User: How can a small protein grip an exposed β-sheet that mixes greasy side chains, charged groups and a strand edge with free backbone hydrogen-bonding groups? The target is a bacterial ChrR-like cupin domain-containing protein.

Target sequence: MPGMSWHKISYNKENGGNGTYLLKMEPNAKSLPHVHTGFEEFLMLEGELTDPDNKVFKKGDFVTFEPGSTHSSFTKDGCLILVFMRGINKPL

Starting minibinder, 84 residues: MSENDKIEVEYSKVIENGEKIHKVRVKVNGELILELAVSEDFLEKMKKGKARGRIDIEVNPETKLSKDVIARLFTEALAKLLAQ

The two are predicted to dock like this:
Amino acid sequence: MPGMSWHKISYNKENGGNGTYLLKMEPNAKSLPHVHTGFEEFLMLEGELTDPDNKVFKKGDFVTFEPGSTHSSFTKDGCLILVFMRGINKPL
Amino acid sequence: MSENDKIEVEYSKVIENGEKIHKVRVKVNGELILELAVSEDFLEKMKKGKARGRIDIEVNPETKLSKDVIARLFTEALAKLLAQ
Repeated sequence: MPGMSWHKISYNKENGGNGTYLLKMEPNAKSLPHVHTGFEEFLMLEGELTDPDNKVFKKGDFVTFEPGSTHSSFTKDGCLILVFMRGINKPL
Repeated sequence: MSENDKIEVEYSKVIENGEKIHKVRVKVNGELILELAVSEDFLEKMKKGKARGRIDIEVNPETKLSKDVIARLFTEALAKLLAQ
């Protein structure tokens, strides 16, 4: 996907989507709306990430998404996120 | 990072402003690279998958380690923290 790159730390999509990866989002990158099939957590390492309801996540923010939750995200200036997945995300 | 690098992940619990704070410090070859700190209440929420808030993070500004390596060290620190 343009503007997004990720580095697997222990993530394997074919192993149920469990694991950890580093996500780099370039300026103006966005993720598509999706549903979490398990818990997803992230720690903001650099930059800012904006949710659809204008909530902004900044360096140091730790967020947990419960199973069945949905979200999408956008970054104006780019960001670096450490992501912990406990299930694959499904597109909406 | 070479396989000869010595990585140390150290946990401690301290009292700051009357509050129990859980800290994890990661050193590489004796040099402090990063530190995570969370309150006891926040740590319990993290263990239950219900945390939403800010973790206090510090990264050594003088480090020459790549962002990939630093992210891996963060993963080790979080694992140590959650094991408490």

Model: It has to cover the nonpolar surface while giving partners to the polar groups it buries. In the starting design, binder Ala51, Gly53 and Ile55 make backbone hydrogen bonds with target Thr64, Phe62 and Gly60. The binder's first helix rests against target Phe62, and its second lies across the sheet, over target Ile9, Leu22, Leu45 and Phe84.

All structures and binding outcomes here are predictions, with no affinity measurements behind them. Each design is compared with the template, meaning the best design so far.

User: What does T75V do in the second helix?

Model: It is predicted to be neutral. Binder Thr75 only grazes the sheet, whereas valine, with a methyl replacing the hydroxyl, sits against target Ile9 and Leu82. Elsewhere, binder Arg52 loses contact with target Phe57. The template is unchanged.

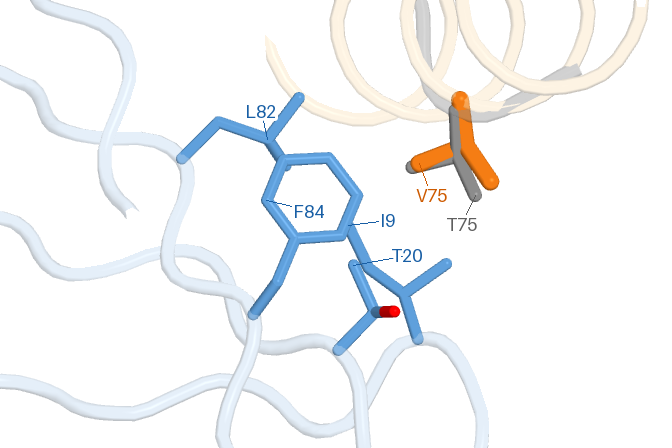
T75V near target Ile9, Thr20, Leu82 and Phe84, with the old side chain gray, the new one orange and target residues blue. Each close-up shows one of several predicted models, with close polar atoms joined by dashes; some don't hold up in repeat predictions, and the text doesn't count them.

User: And D68E, earlier in that helix?

Model: This mutation is computed to be favorable. Both acids lie against target His7. Glutamate's extra methylene may let it meet the ring more comfortably, though the contacts show no clear difference. Glu68 enters the template.

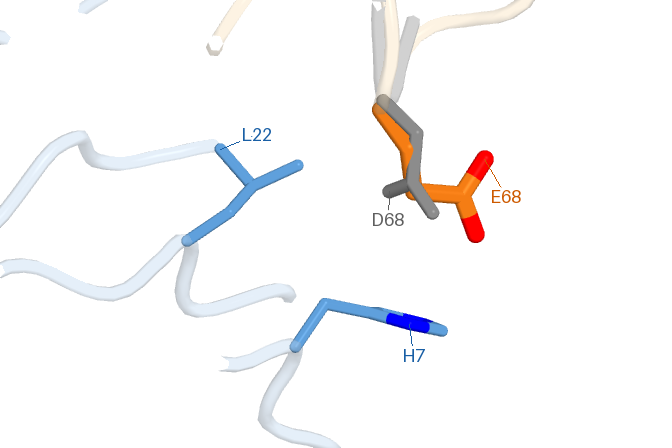
D68E beside target His7 and Leu22.

User: What about I55R with R72D?

Model: The pair is predicted to be strongly deleterious and is dropped. In the template, binder Ile55 touches target Leu43 from a loop while its backbone bonds to Gly60, and binder Arg72 leans on target Ile9. The variant has no reliable bound arrangement. Putting a charge near Leu43 or shortening the side chain over Ile9 could each be costly, but their effects cannot be separated.

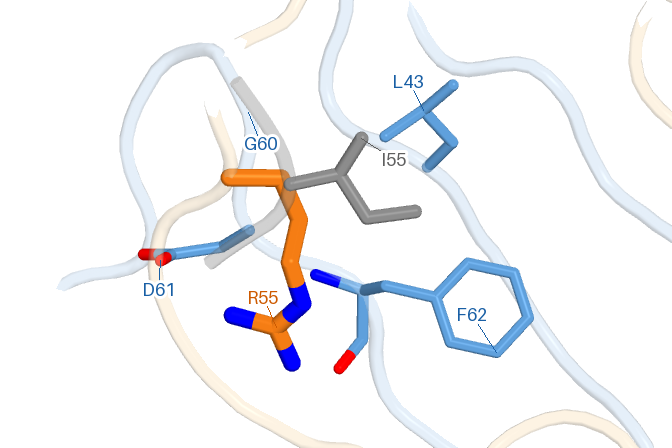
I55R laid onto the earlier design's pose, with target Leu43, Gly60, Asp61 and Phe62.

User: How does R54E fare in the binder's fourth strand?

Model: It is predicted to bind far worse, so Arg54 stays. The arginine lies against target Gly60 and forms a salt bridge with Asp61. With glutamate, the binder cannot be placed with confidence, plausibly because two carboxylates repel just where the strands pair.

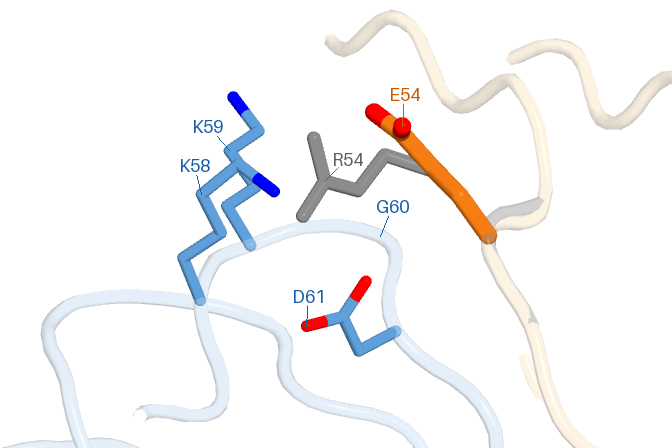
R54E with target Lys58, Lys59, Gly60 and Asp61.

User: Suppose F42M and L78S come together?

Model: This design underperforms greatly in silico and is set aside. Binder Phe42, in the first helix, normally meets target Phe62, and binder Leu78, in the second, covers target Phe84. The new complex is too uncertain to describe. A small polar serine may leave Phe84 uncovered, although the methionine could also contribute.

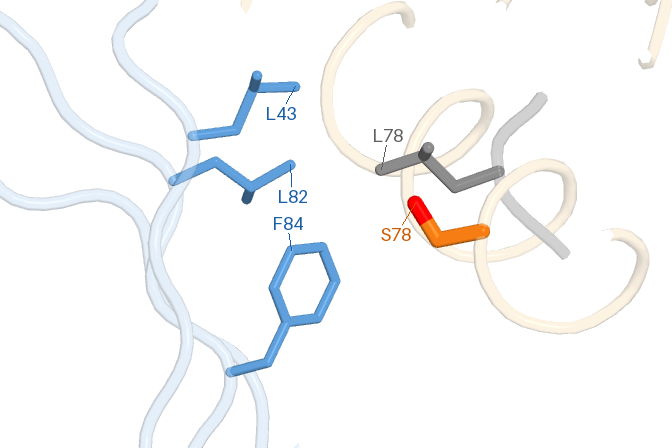
L78S near target Leu43, Leu82 and Phe84.

User: What happens with R54T?

Model: The predicted effect is neutral, and the template stands. Threonine keeps the contact with target Gly60 and replaces the salt bridge to Asp61 with a hydrogen bond. Binder Thr75 also settles onto target Ile9, while binder Arg52 leaves target Phe57. Position 54 apparently does not need a positive charge.

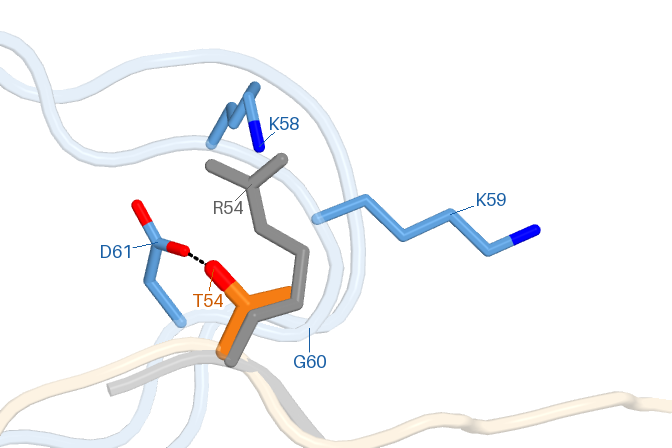
R54T alongside target Lys58, Lys59, Gly60 and Asp61.

User: And F42L combined with E76L?

Model: Together they outperform the template in silico, and both are carried forward. Leu42 gives up the contact that phenylalanine makes with target Phe62, and binder position 76, in the second helix, has no consistent target partner before or after. Binder Arg72 does gain a hydrogen bond to the backbone of target Ile9. The helices may seat differently, but the contacts do not reveal which mutation helps.

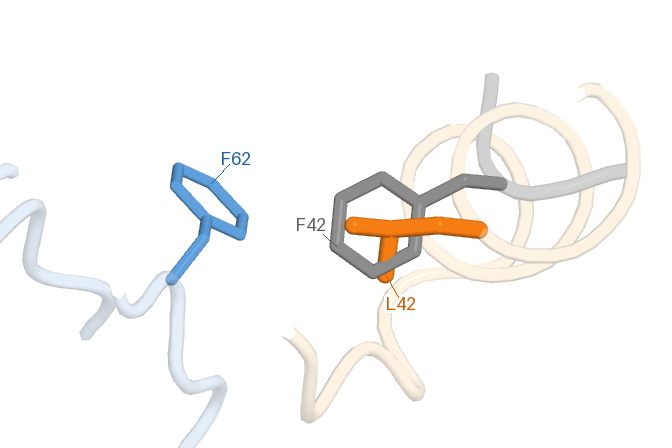
F42L beside target Phe62.

User: What does G49R do in the loop before the fourth strand?

Model: It is computed to be strongly favorable. Glycine only skims the target, whereas arginine lies against target Phe39 and forms a salt bridge with Glu41. Neighboring binder Lys50 also gains a salt bridge, to target Glu66. These additions seem to outweigh the nearby positive charge of target Arg86. Arg49 joins the template.

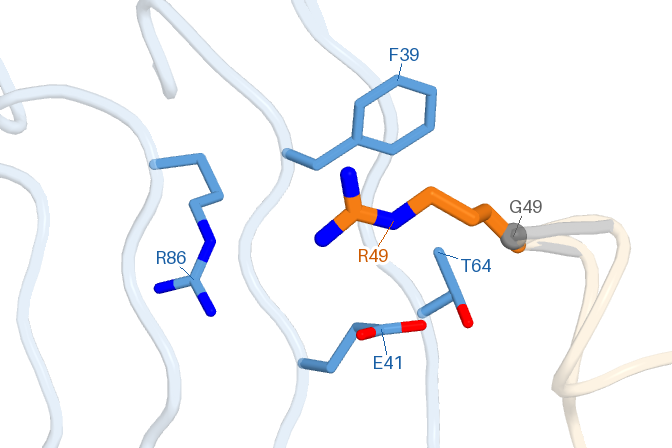
G49R among target Phe39, Glu41, Thr64 and Arg86.

User: How about I57W with F74M?

Model: This design is predicted to bind worse and is not kept. In the fifth strand, binder Ile57 touches target Leu45, Lys59 and Gly60, and tryptophan loses Gly60. In the second helix, Met74 meets target Leu43 and Leu82 in place of phenylalanine's partner, Leu45. Binder Lys67 gains packing against target Glu46. The rearranged nonpolar surface may fit less well, through either mutation or both.

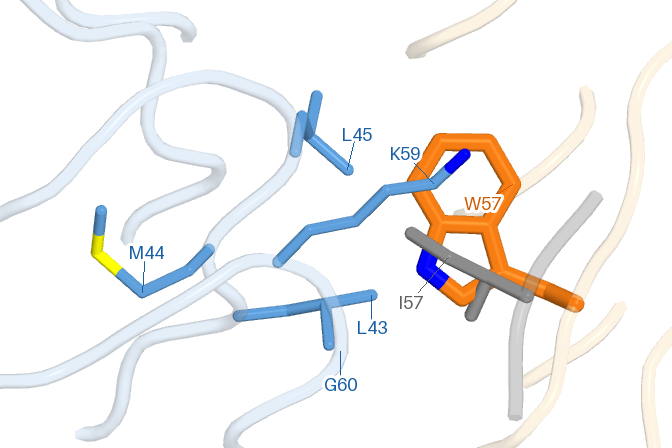
I57W with target Leu43, Met44, Leu45, Lys59 and Gly60.

User: What about R52M in the fourth strand?

Model: It performs about the same in silico, so Arg52 remains. Arginine rests on target Phe57, while methionine merely brushes target Lys55, Phe62 and Val63. The Phe57 contact therefore seems to contribute little.

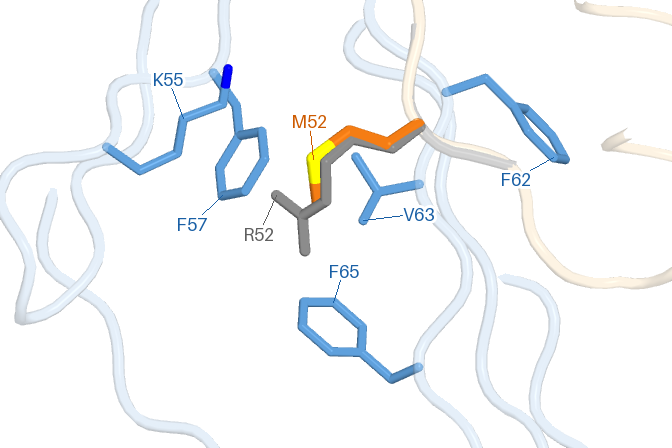
R52M near target Lys55, Phe57, Phe62, Val63 and Phe65.

User: And R49K?

Model: The mutation is predicted to be neutral, leaving Arg49 in the template. Lysine preserves both the packing on target Phe39 and the salt bridge to Glu41. A long aliphatic stem with a positive tip appears sufficient here.

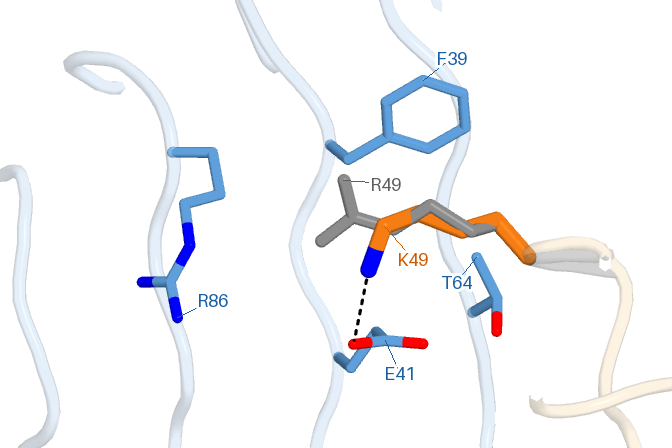
R49K among target Phe39, Glu41, Thr64 and Arg86.

User: What does A71L do in the second helix?

Model: It is computed to be highly unfavorable, and Ala71 is retained. Both side chains touch target Leu22, but the surroundings shift. Binder Ile57 moves from target Leu45 to Leu43, binder Phe74 also picks up Leu43, and binder Lys67 loses target Leu80. The larger leucine probably acts as a wedge where the helix lies close to the sheet.

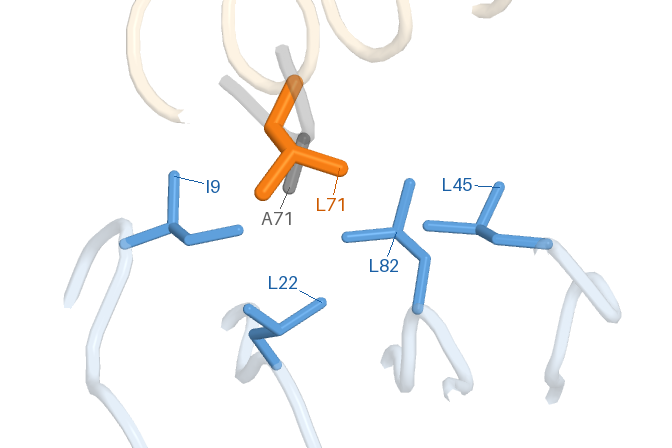
A71L facing target Ile9, Leu22, Leu45 and Leu82.

User: How does E68T compare?

Model: Predicted binding is about the same, and Glu68 stays. Glutamate lies against target His7, whereas threonine makes only glancing contact with His7 and Leu22. Since a short threonine matches glutamate, reach alone is unlikely to explain the earlier advantage over aspartate.

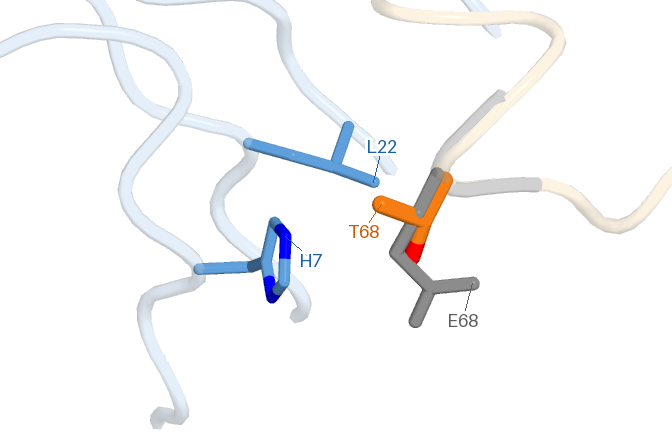
E68T beside target His7 and Leu22.

User: What if R49G is paired with K67R?

Model: The combination is predicted to be strongly deleterious and is discarded. Glycine gives up the packing on target Phe39 and the bridge to Glu41, and binder Lys50 loses target Glu66. In the second helix, Arg67 keeps lysine's contacts with target Glu46 and Leu80 but approaches the positive target Lys24. Given the effect of G49R alone, its reversal probably explains much of the loss, while the share of K67R is unknown.

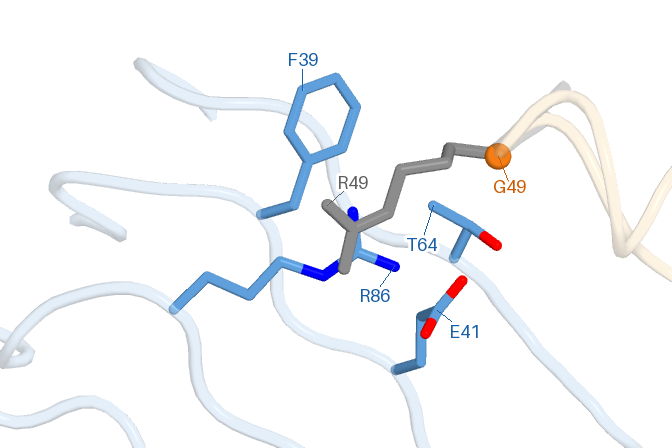
R49G with target Phe39, Glu41, Thr64 and Arg86.

User: And R54K?

Model: It is computed to be neutral, so the template holds. Lysine still touches target Gly60 but lacks arginine's salt bridge to Asp61. Taken with threonine and glutamate, this suggests that avoiding a negative charge matters more than making that bridge.

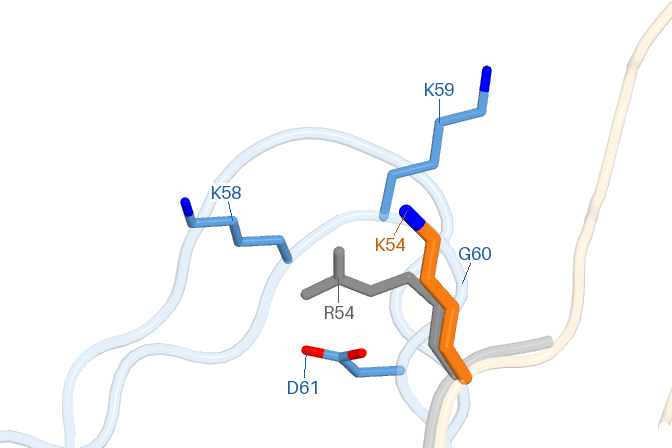
R54K near target Lys58, Lys59, Gly60 and Asp61.

User: What does T75V do on the current template?

Model: It is again predicted to be neutral and is not adopted. Valine turns threonine's faint contacts with target Ile9, Leu82 and Phe84 into closer packing. The contacts do not explain why this brings no benefit.

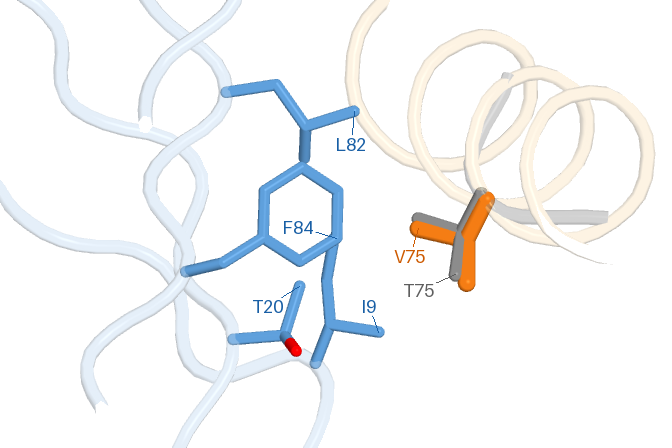
T75V facing target Ile9, Thr20, Leu82 and Phe84.

User: Which design is best overall?

Model: The one carrying F42L, G49R, D68E and E76L, which is predicted to bind far better than the start and has a confidently modelled interface.

Its sequence: MSENDKIEVEYSKVIENGEKIHKVRVKVNGELILELAVSEDLLEKMKKRKARGRIDIEVNPETKLSKEVIARLFTLALAKLLAQ

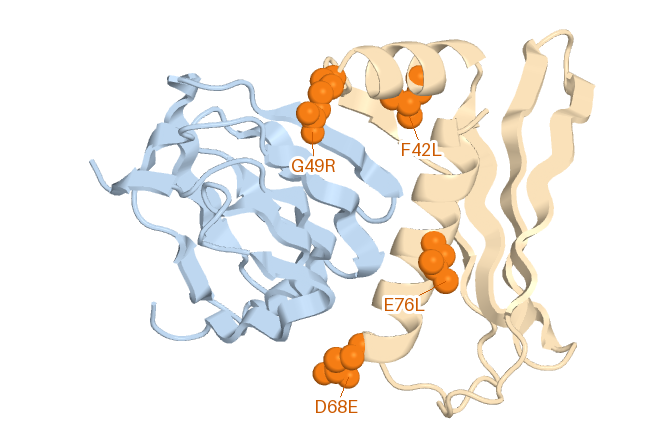
The whole final complex, with the target pale blue, the binder pale orange and side chains that differ from the start as orange spheres.

User: What does this target want from a binder?

Model: The predictions favor backbone pairing from binder positions 51, 53 and 55 to the target's strand edge. Beside it, they favor a long positive side chain, arginine or lysine, at position 49 to meet target Phe39 and Glu41, with binder Lys50 reaching target Glu66.

Across the sheet, they favor a small Ala71 against target Leu22, together with the binder's nonpolar Ile55, Ile57, Phe74 and Leu78, and its Arg72 over target Ile9. Apart from Ala71, that evidence comes from paired mutations, as does the benefit of Leu42 with Leu76. At binder position 68, glutamate is preferred to aspartate, and threonine serves about as well as glutamate. Position 52 tolerates methionine, 54 threonine or lysine, and 75 valine.

They disfavor an acid at binder position 54 opposite target Asp61, leucine's bulk at 71 and glycine at 49. Less certainly, they also disfavor charged or small polar replacements for the side chains covering the target's hydrophobic face.